Researcher: A phenylalanine in a loop of the target is ringed by side chains from a 64-residue minibinder. The target is a BlaI/MecI/CopY family transcriptional regulator from a Candidatus Jordarchaeia archaeon, or possibly one domain of it.

Target: MVDKPKVYEFKPHEKDLSTVLGDLESEVMKTVWRLKKASVRAIHEDIRARRPVAFNTVATILDRLYKKKLVERELVREGGIYYVYSPALSRKEFEELVARNVLSGLFESFEEPTIMFLLENLNINNPEVIEEIKRQLKKIKSRGEPSK

Starting binder: SRLKERMKRHLQRFRDGSGNERAREALDEAIRRIDEEEDEEKILEAFASGVQSEIDFLLEKFSQ

In silico complex, binder last:
Amino acid sequence: MVDKPKVYEFKPHEKDLSTVLGDLESEVMKTVWRLKKASVRAIHEDIRARRPVAFNTVATILDRLYKKKLVERELVREGGIYYVYSPALSRKEFEELVARNVLSGLFESFEEPTIMFLLENLNINNPEVIEEIKRQLKKIKSRGEPSK
Amino acid sequence: SRLKERMKRHLQRFRDGSGNERAREALDEAIRRIDEEEDEEKILEAFASGVQSEIDFLLEKFSQ
Repeated sequence: MVDKPKVYEFKPHEKDLSTVLGDLESEVMKTVWRLKKASVRAIHEDIRARRPVAFNTVATILDRLYKKKLVERELVREGGIYYVYSPALSRKEFEELVARNVLSGLFESFEEPTIMFLLENLNINNPEVIEEIKRQLKKIKSRGEPSK
Repeated sequence: SRLKERMKRHLQRFRDGSGNERAREALDEAIRRIDEEEDEEKILEAFASGVQSEIDFLLEKFSQ
């Protein structure tokens, strides 16, 4: 399994630079979701129609999103050598990833009843997301539980 | 209690990582509620509201 999807740990942190790049970073990610598959130039042209942005800035952000496993890229050798980017996760899969990363940080610190209470009291509108998180919690707790 | 301190530690970690004033205010409010409550169910509800705020903030960053 060479290309198995890896669990992405997404932990945006406080910093002025992170906040500024977060706004443009989210614009780039939304553009990739909208275009589905696009070169850096195509993405840059799409965003530039709505706000000023440098080409190299878009290229740098796409490289960051790739390293975070939020986009995929394919090397194209037709008419030159360049990357074409596409989403690694759907919008719905991204929402699940965010919720899962926040909650997974709690699994080691709290017992299963506390986590289950939390899951029942969160307003996560997608029951498939909640069921997947419950499944992961039971997998983790049953692996470490001394049944008796 | 130890449960309260553990809950507050996690919310503080979220708060320290947030660059958004509105998110920090919501997390500070959840922490304050945990401190003030003695009923375990209400403590858990306050904790859940803090965790919800963190999820909402992160998702808002990438919506629209």

How do they fit together?

Modeller: All structures and binding effects here are inferred by computation, not observed. That residue is the target's Phe110, met by Leu3, Arg6, Met7 and His10 from binder helix 1 and Phe47 from helix 3. Helix 3 runs along a largely hydrophobic target surface, from Phe117 past Val102 to Phe94.

Researcher: What does Phe62→Tyr do, near the end of helix 3?

Modeller: Predicted binding is essentially unchanged. Tyrosine keeps phenylalanine's contacts with the target's Ser26 and Phe94, adding Met29 and a backbone hydrogen bond to Arg91. The hydroxyl seems to fit without helping, so the starting design remains the incumbent, our running best.

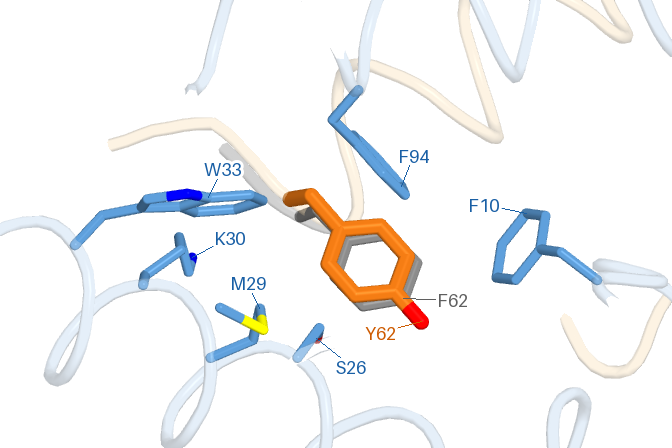
Phe62→Tyr near the target's Ser26, Met29, Trp33 and Phe94, with the old side chain gray, the new one orange and target residues blue. These views use one predicted model apiece and draw its polar contacts as dashes; the discussion ignores those that don't recur across predictions.

Researcher: And Ser18→Phe with Gly19→Gln, in a binder loop?

Modeller: The pair is predicted to be tolerated, but is not kept. Gly19 only grazes the target's Thr19, and neither Ser18 nor the new residues touch the target steadily. Elsewhere, contacts with the target's Ser109 are lost while others form with Glu111 and Thr114.

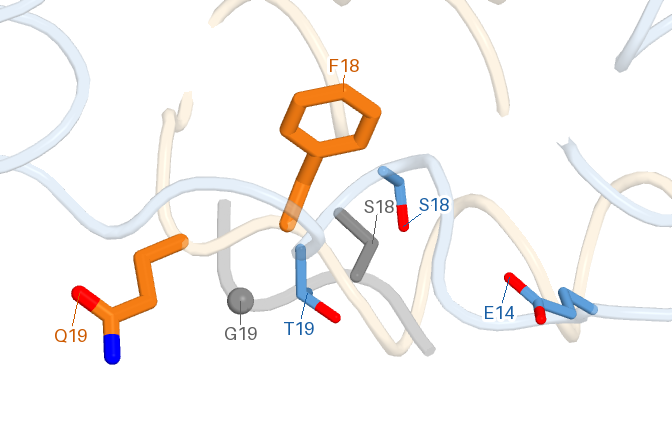
Ser18→Phe and Gly19→Gln beside the target's Glu14, Ser18 and Thr19.

Researcher: What about Ser63→Arg, at the tip of helix 3?

Modeller: Predicted affinity is higher, and this mutant becomes the incumbent. Serine brushes the target's Lys30 and Arg91, while arginine just reaches Glu95, whose opposite charge may attract it. The backbones of binder Lys61 and Phe62 also gain hydrogen bonds to Lys30 and Arg91, suggesting a better-seated helix end.

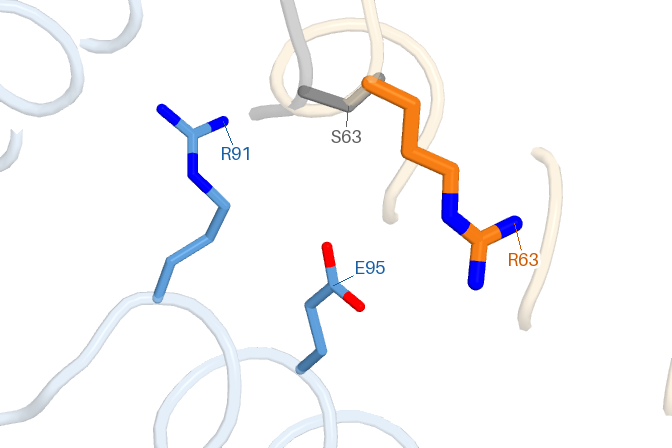
Ser63→Arg with the target's Arg91 and Glu95.

Researcher: How does Ala48→Met with Leu58→Ile fare, both in helix 3?

Modeller: The modelled interface deteriorates, so the incumbent stays. Methionine rests against the target's Leu118, Asn121 and Leu122, which alanine hardly reaches, and isoleucine keeps leucine's contacts with the target's Ser18 and Val98. Binder Glu45 loses Phe117, but the contacts don't establish which edit is costly.

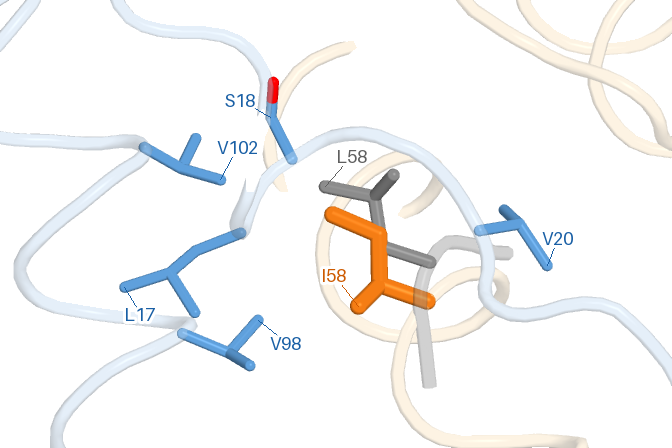
Leu58→Ile among the target's Leu17, Ser18, Val98 and Val102.

Researcher: Suppose we combine Arg6→Tyr in helix 1 with Val51→Phe in helix 3?

Modeller: Predicted binding is sharply reduced, and the mutant cannot be placed reliably on the target. In the incumbent, Arg6 hydrogen-bonds to the backbone of the target's Ser109 and lies against Phe110, while Val51 nestles against Leu106 and Leu122. A ring may overcrowd valine's space, though losing arginine could also matter.

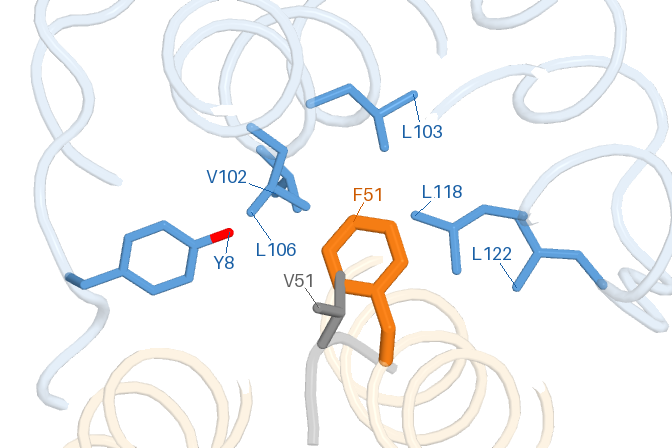
Val51→Phe amid the target's Val102, Leu106, Leu118 and Leu122.

Researcher: What comes of Phe14→Trp in helix 1 with Leu58→Lys?

Modeller: Together they are predicted to be advantageous, and both join Arg63 in the incumbent. The larger tryptophan ring extends from the target's Val102 to Leu106. Lysine keeps Val98 and trades the target's Ser18 for Val102, plausibly using its long hydrocarbon stem. Binder Val51 also gains Leu118. Fuller hydrophobic coverage may explain the result, but neither edit can take sole credit.

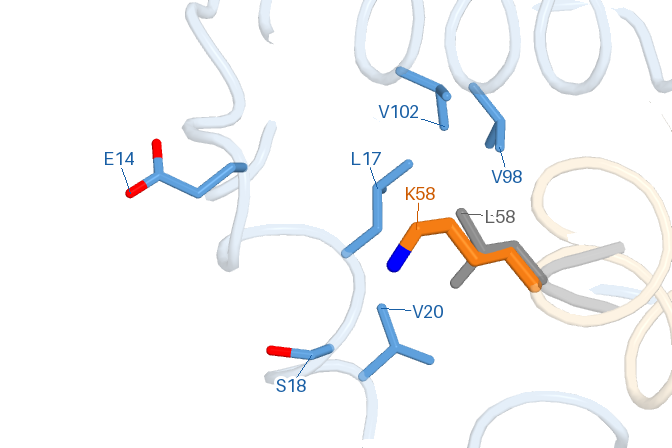
Leu58→Lys near the target's Ser18, Val98 and Val102.

Researcher: And Phe62→Leu with Gln64→Leu, at the binder's C-terminus?

Modeller: Predicted affinity is much lower, so both are dropped. The incumbent's Phe62 lies against the target's Ser26, Met29, Trp33 and Phe94. Leucine picks up Leu21 but loses Met29 and the backbone hydrogen bond to Arg91. Position 64 keeps its backbone bond to Lys30. That points tentatively to the missing ring, which may fill this aromatic pocket better.

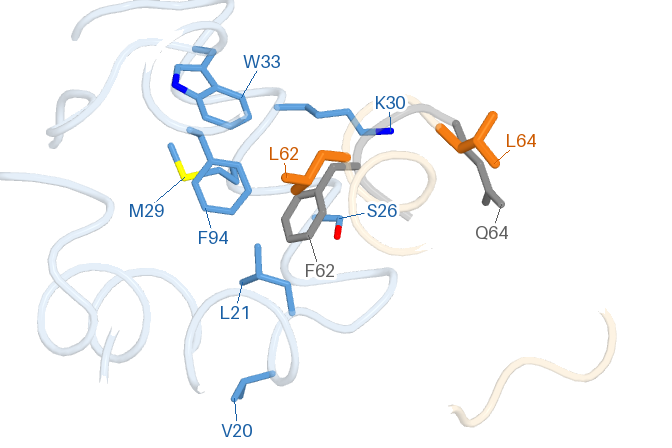
Phe62→Leu and Gln64→Leu with the target's Leu21, Met29, Lys30, Trp33 and Phe94.

Researcher: How about Gln52→Phe, midway along helix 3, with Phe62→Arg?

Modeller: This pair is predicted to be severely damaging, leaving no trustworthy binding arrangement, and the incumbent stands. Gln52 touches the target's Leu122 and hydrogen-bonds to the Asn123 backbone, a bond phenylalanine's side chain cannot make. Arginine would bring charge into Phe62's largely nonpolar pocket. Either could be responsible.

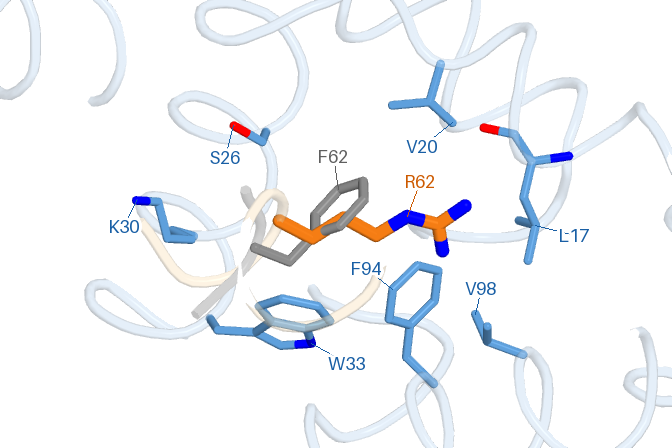
Phe62→Arg, laid onto the earlier design's pose, near the target's Ser26, Trp33 and Phe94.

Researcher: What does His10→Phe do alone?

Modeller: The modelled interface deteriorates markedly, and His10 stays. Both rings touch the target's Leu106, Ser109 and Phe110, and phenylalanine adds Gly105, but only histidine hydrogen-bonds to Ser109. Binder Trp14 also loses Leu106. The position appears to need a polar ring more than extra hydrophobic contact.

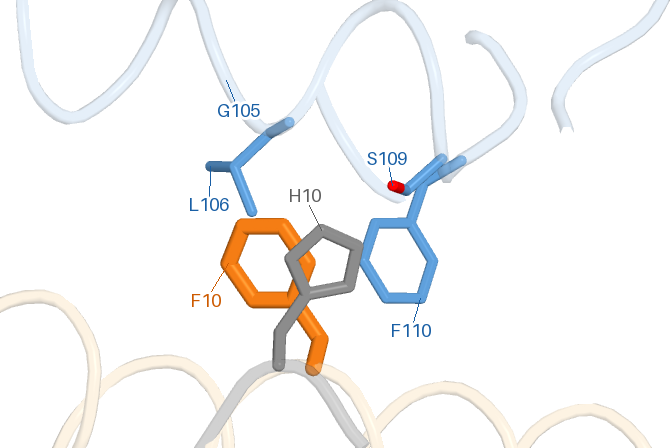
His10→Phe against the target's Gly105, Leu106, Ser109 and Phe110.

Researcher: And the neighbouring edits Lys58→Leu and Leu59→Ile?

Modeller: Predicted binding is reduced, so neither is retained. Position 58 swaps the target's Val102 for Ser18 again, and position 59 keeps Glu95 and Val98 but loses Phe94. Binder Phe62 loses Trp33 and its bond to Arg91, and the salt bridge the incumbent's Arg63 makes with Glu95 disappears. The pair seems to unsettle the whole helix end.

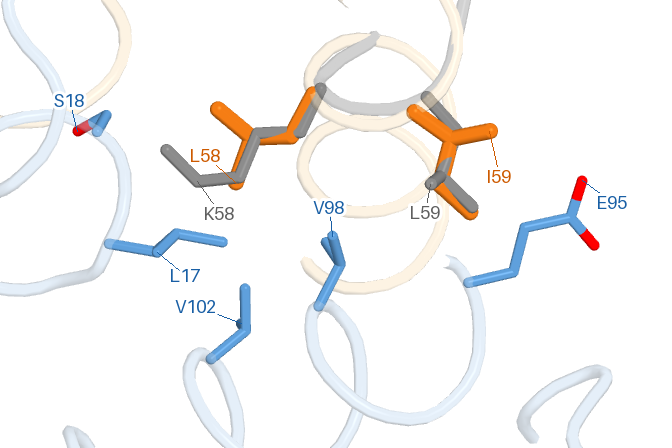
Lys58→Leu and Leu59→Ile, with the old binder laid onto the new pose, near the target's Ser18, Glu95, Val98 and Val102.

Researcher: What about Leu59→Met by itself?

Modeller: Predicted affinity is lower, and leucine stays. Methionine touches the same target residues, Phe94, Glu95 and Val98, so its own contacts don't explain the drop. Elsewhere, binder Asp56 comes close to the similarly charged Glu95 and Val51 loses Leu106, hinting at a shifted helix.

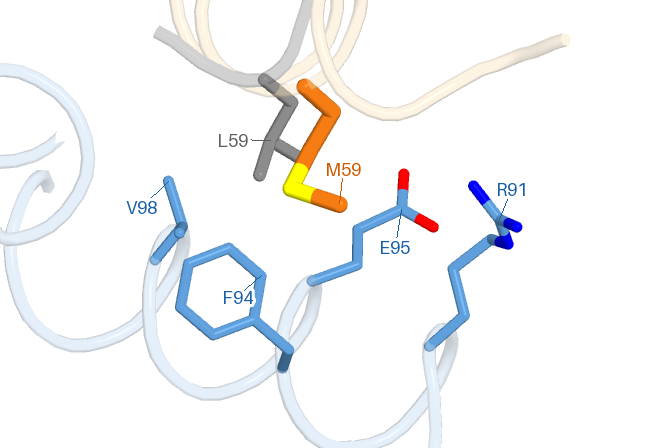
Leu59→Met beside the target's Arg91, Phe94, Glu95 and Val98.

Researcher: How does Val51→Ile with Arg63→Ser compare?

Modeller: It is predicted to be damaging, leaving the incumbent in place. Isoleucine keeps valine's contacts with the target's Leu106, Leu118 and Leu122, whereas serine gives up the Glu95 salt bridge and touches nothing steadily. That fits the earlier gain from arginine alone, although isoleucine may contribute.

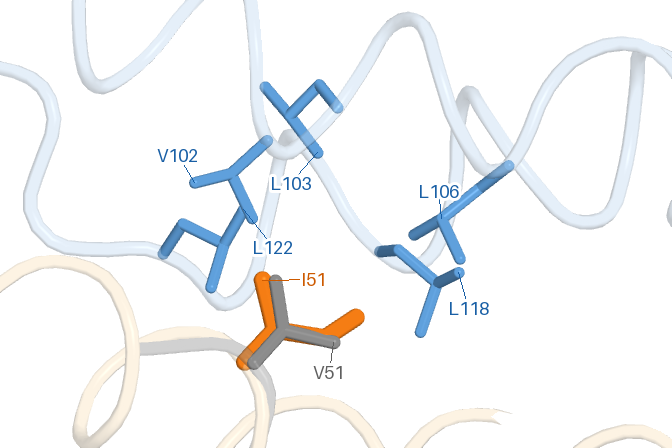
Val51→Ile among the target's Leu106, Leu118 and Leu122.

Researcher: And Lys61→Phe, late in helix 3?

Modeller: The modelled interface deteriorates, so Lys61 remains. Lysine touches the target's Ser26, while phenylalanine adds Gly22, Asp23 and a backbone hydrogen bond to Lys30. The extra contacts don't account for the decline; perhaps this polar, acidic edge suits a positive side chain better than a ring.

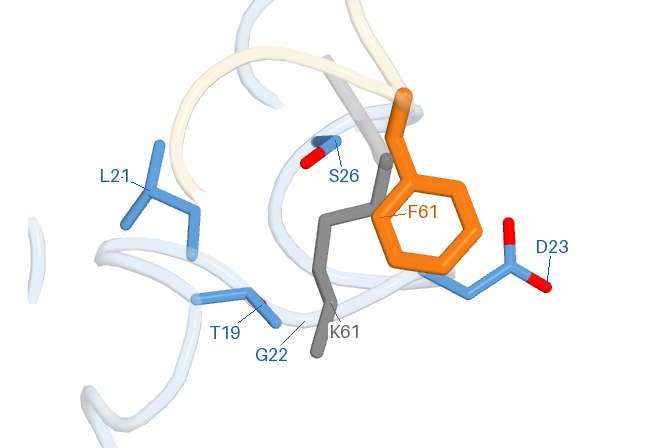
Lys61→Phe next to the target's Gly22, Asp23 and Ser26.

Researcher: What happens with Ile55→Met, in the middle of the binding face?

Modeller: Predicted binding is greatly reduced, and the edit is discarded. Both side chains meet the target's Ala99, Val102 and Leu122, and binder Arg6 even gains a salt bridge to Glu111, so the contacts offer no explanation. Compact, branched isoleucine may fit more snugly than flexible methionine.

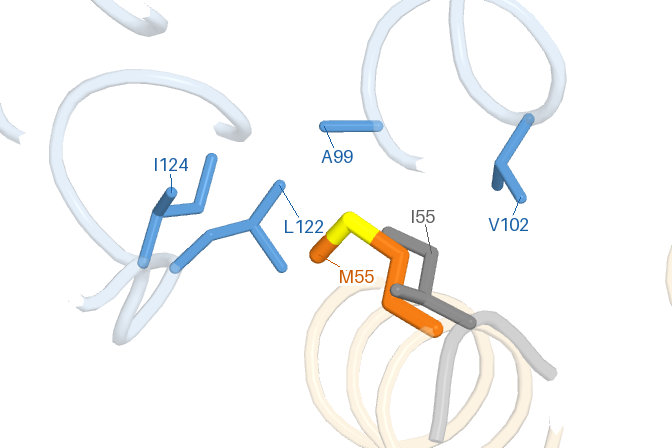
Ile55→Met with the target's Ala99, Val102, Leu122 and Ile124.

Researcher: What about Glu45→Leu with Glu54→Ala, both on helix 3?

Modeller: Predicted affinity is about the same, and the incumbent holds. Leucine rests on the target's Phe117 as glutamate does, while alanine loses Val102, and binder Val51 loses Leu106. Neither glutamate looks essential, though opposing effects could cancel.

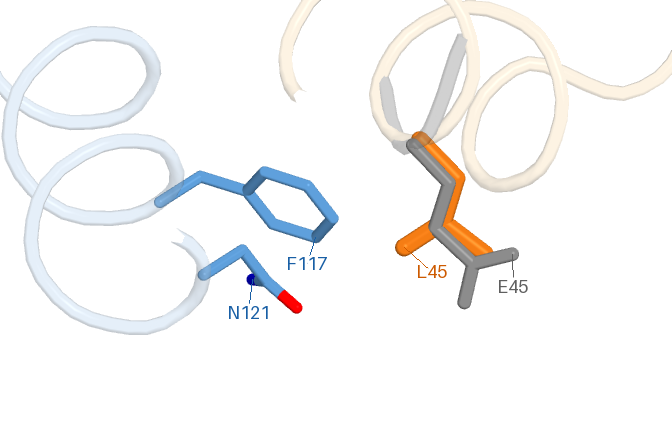
Glu45→Leu beside the target's Phe117 and Asn121.

Researcher: And Leu59→Arg with Arg63→Asp?

Modeller: Predicted affinity is far lower, so neither carries forward. Arg59 keeps the target's Glu95 and Val98 and hydrogen-bonds to the Glu95 backbone, but loses Phe94. Asp63 forms a salt bridge with Arg91, yet sits near Glu95, replacing attraction with likely repulsion. The new polar bonds apparently cannot compensate.

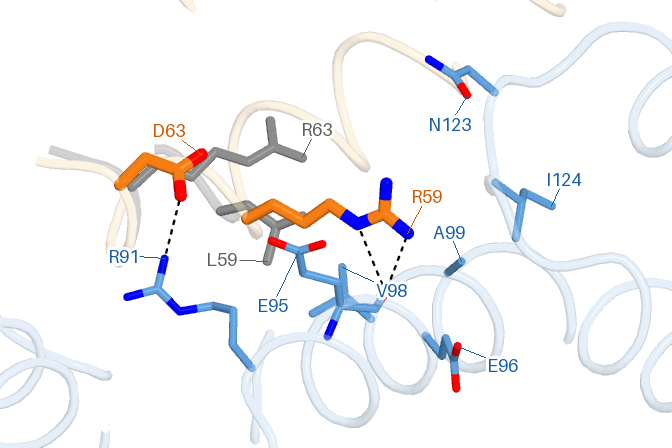
Leu59→Arg and Arg63→Asp near the target's Arg91, Glu95 and Val98.

Researcher: Which design comes out best overall?

Modeller: The one carrying Phe14→Trp, Leu58→Lys and Ser63→Arg. Its predicted binding is greatly improved over the start, and its interface is modelled with confidence.

Final binder: SRLKERMKRHLQRWRDGSGNERAREALDEAIRRIDEEEDEEKILEAFASGVQSEIDFKLEKFRQ

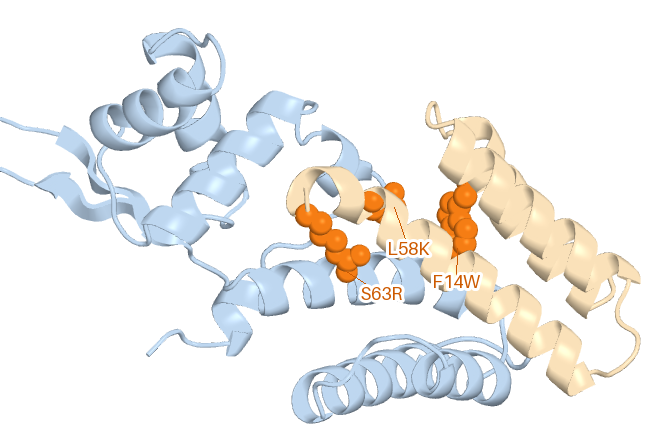
The whole final complex, with the target pale blue, the binder pale orange and side chains that differ from the start as orange spheres.

Researcher: So what does this target want from a binder?

Modeller: The predictions favor closely fitted hydrophobic side chains along helix 3: Val51 against the target's Leu106, Leu118 and Leu122, Ile55 against Ala99 and Val102, and Leu59 against Phe94 and Val98. Binder position 62 suits phenylalanine or tyrosine, and Trp14 with Lys58 works as a pair around the target's Val102. Binder Leu3, Met7 and Phe47 cover Phe110, though no mutant tests them.

At the edges, the predictions favor polar partners: His10 for the target's Ser109, Lys61 by Ser26 and Arg63 for Glu95. Binder positions 18, 19, 45 and 54 look more forgiving. Avoid methionine at 55 or 59 and phenylalanine at 10 or 61. On the weaker evidence of paired edits, also avoid a ring at 51, losing Arg6, Gln52 or the ring at 62, and negative charge beside the target's Glu95.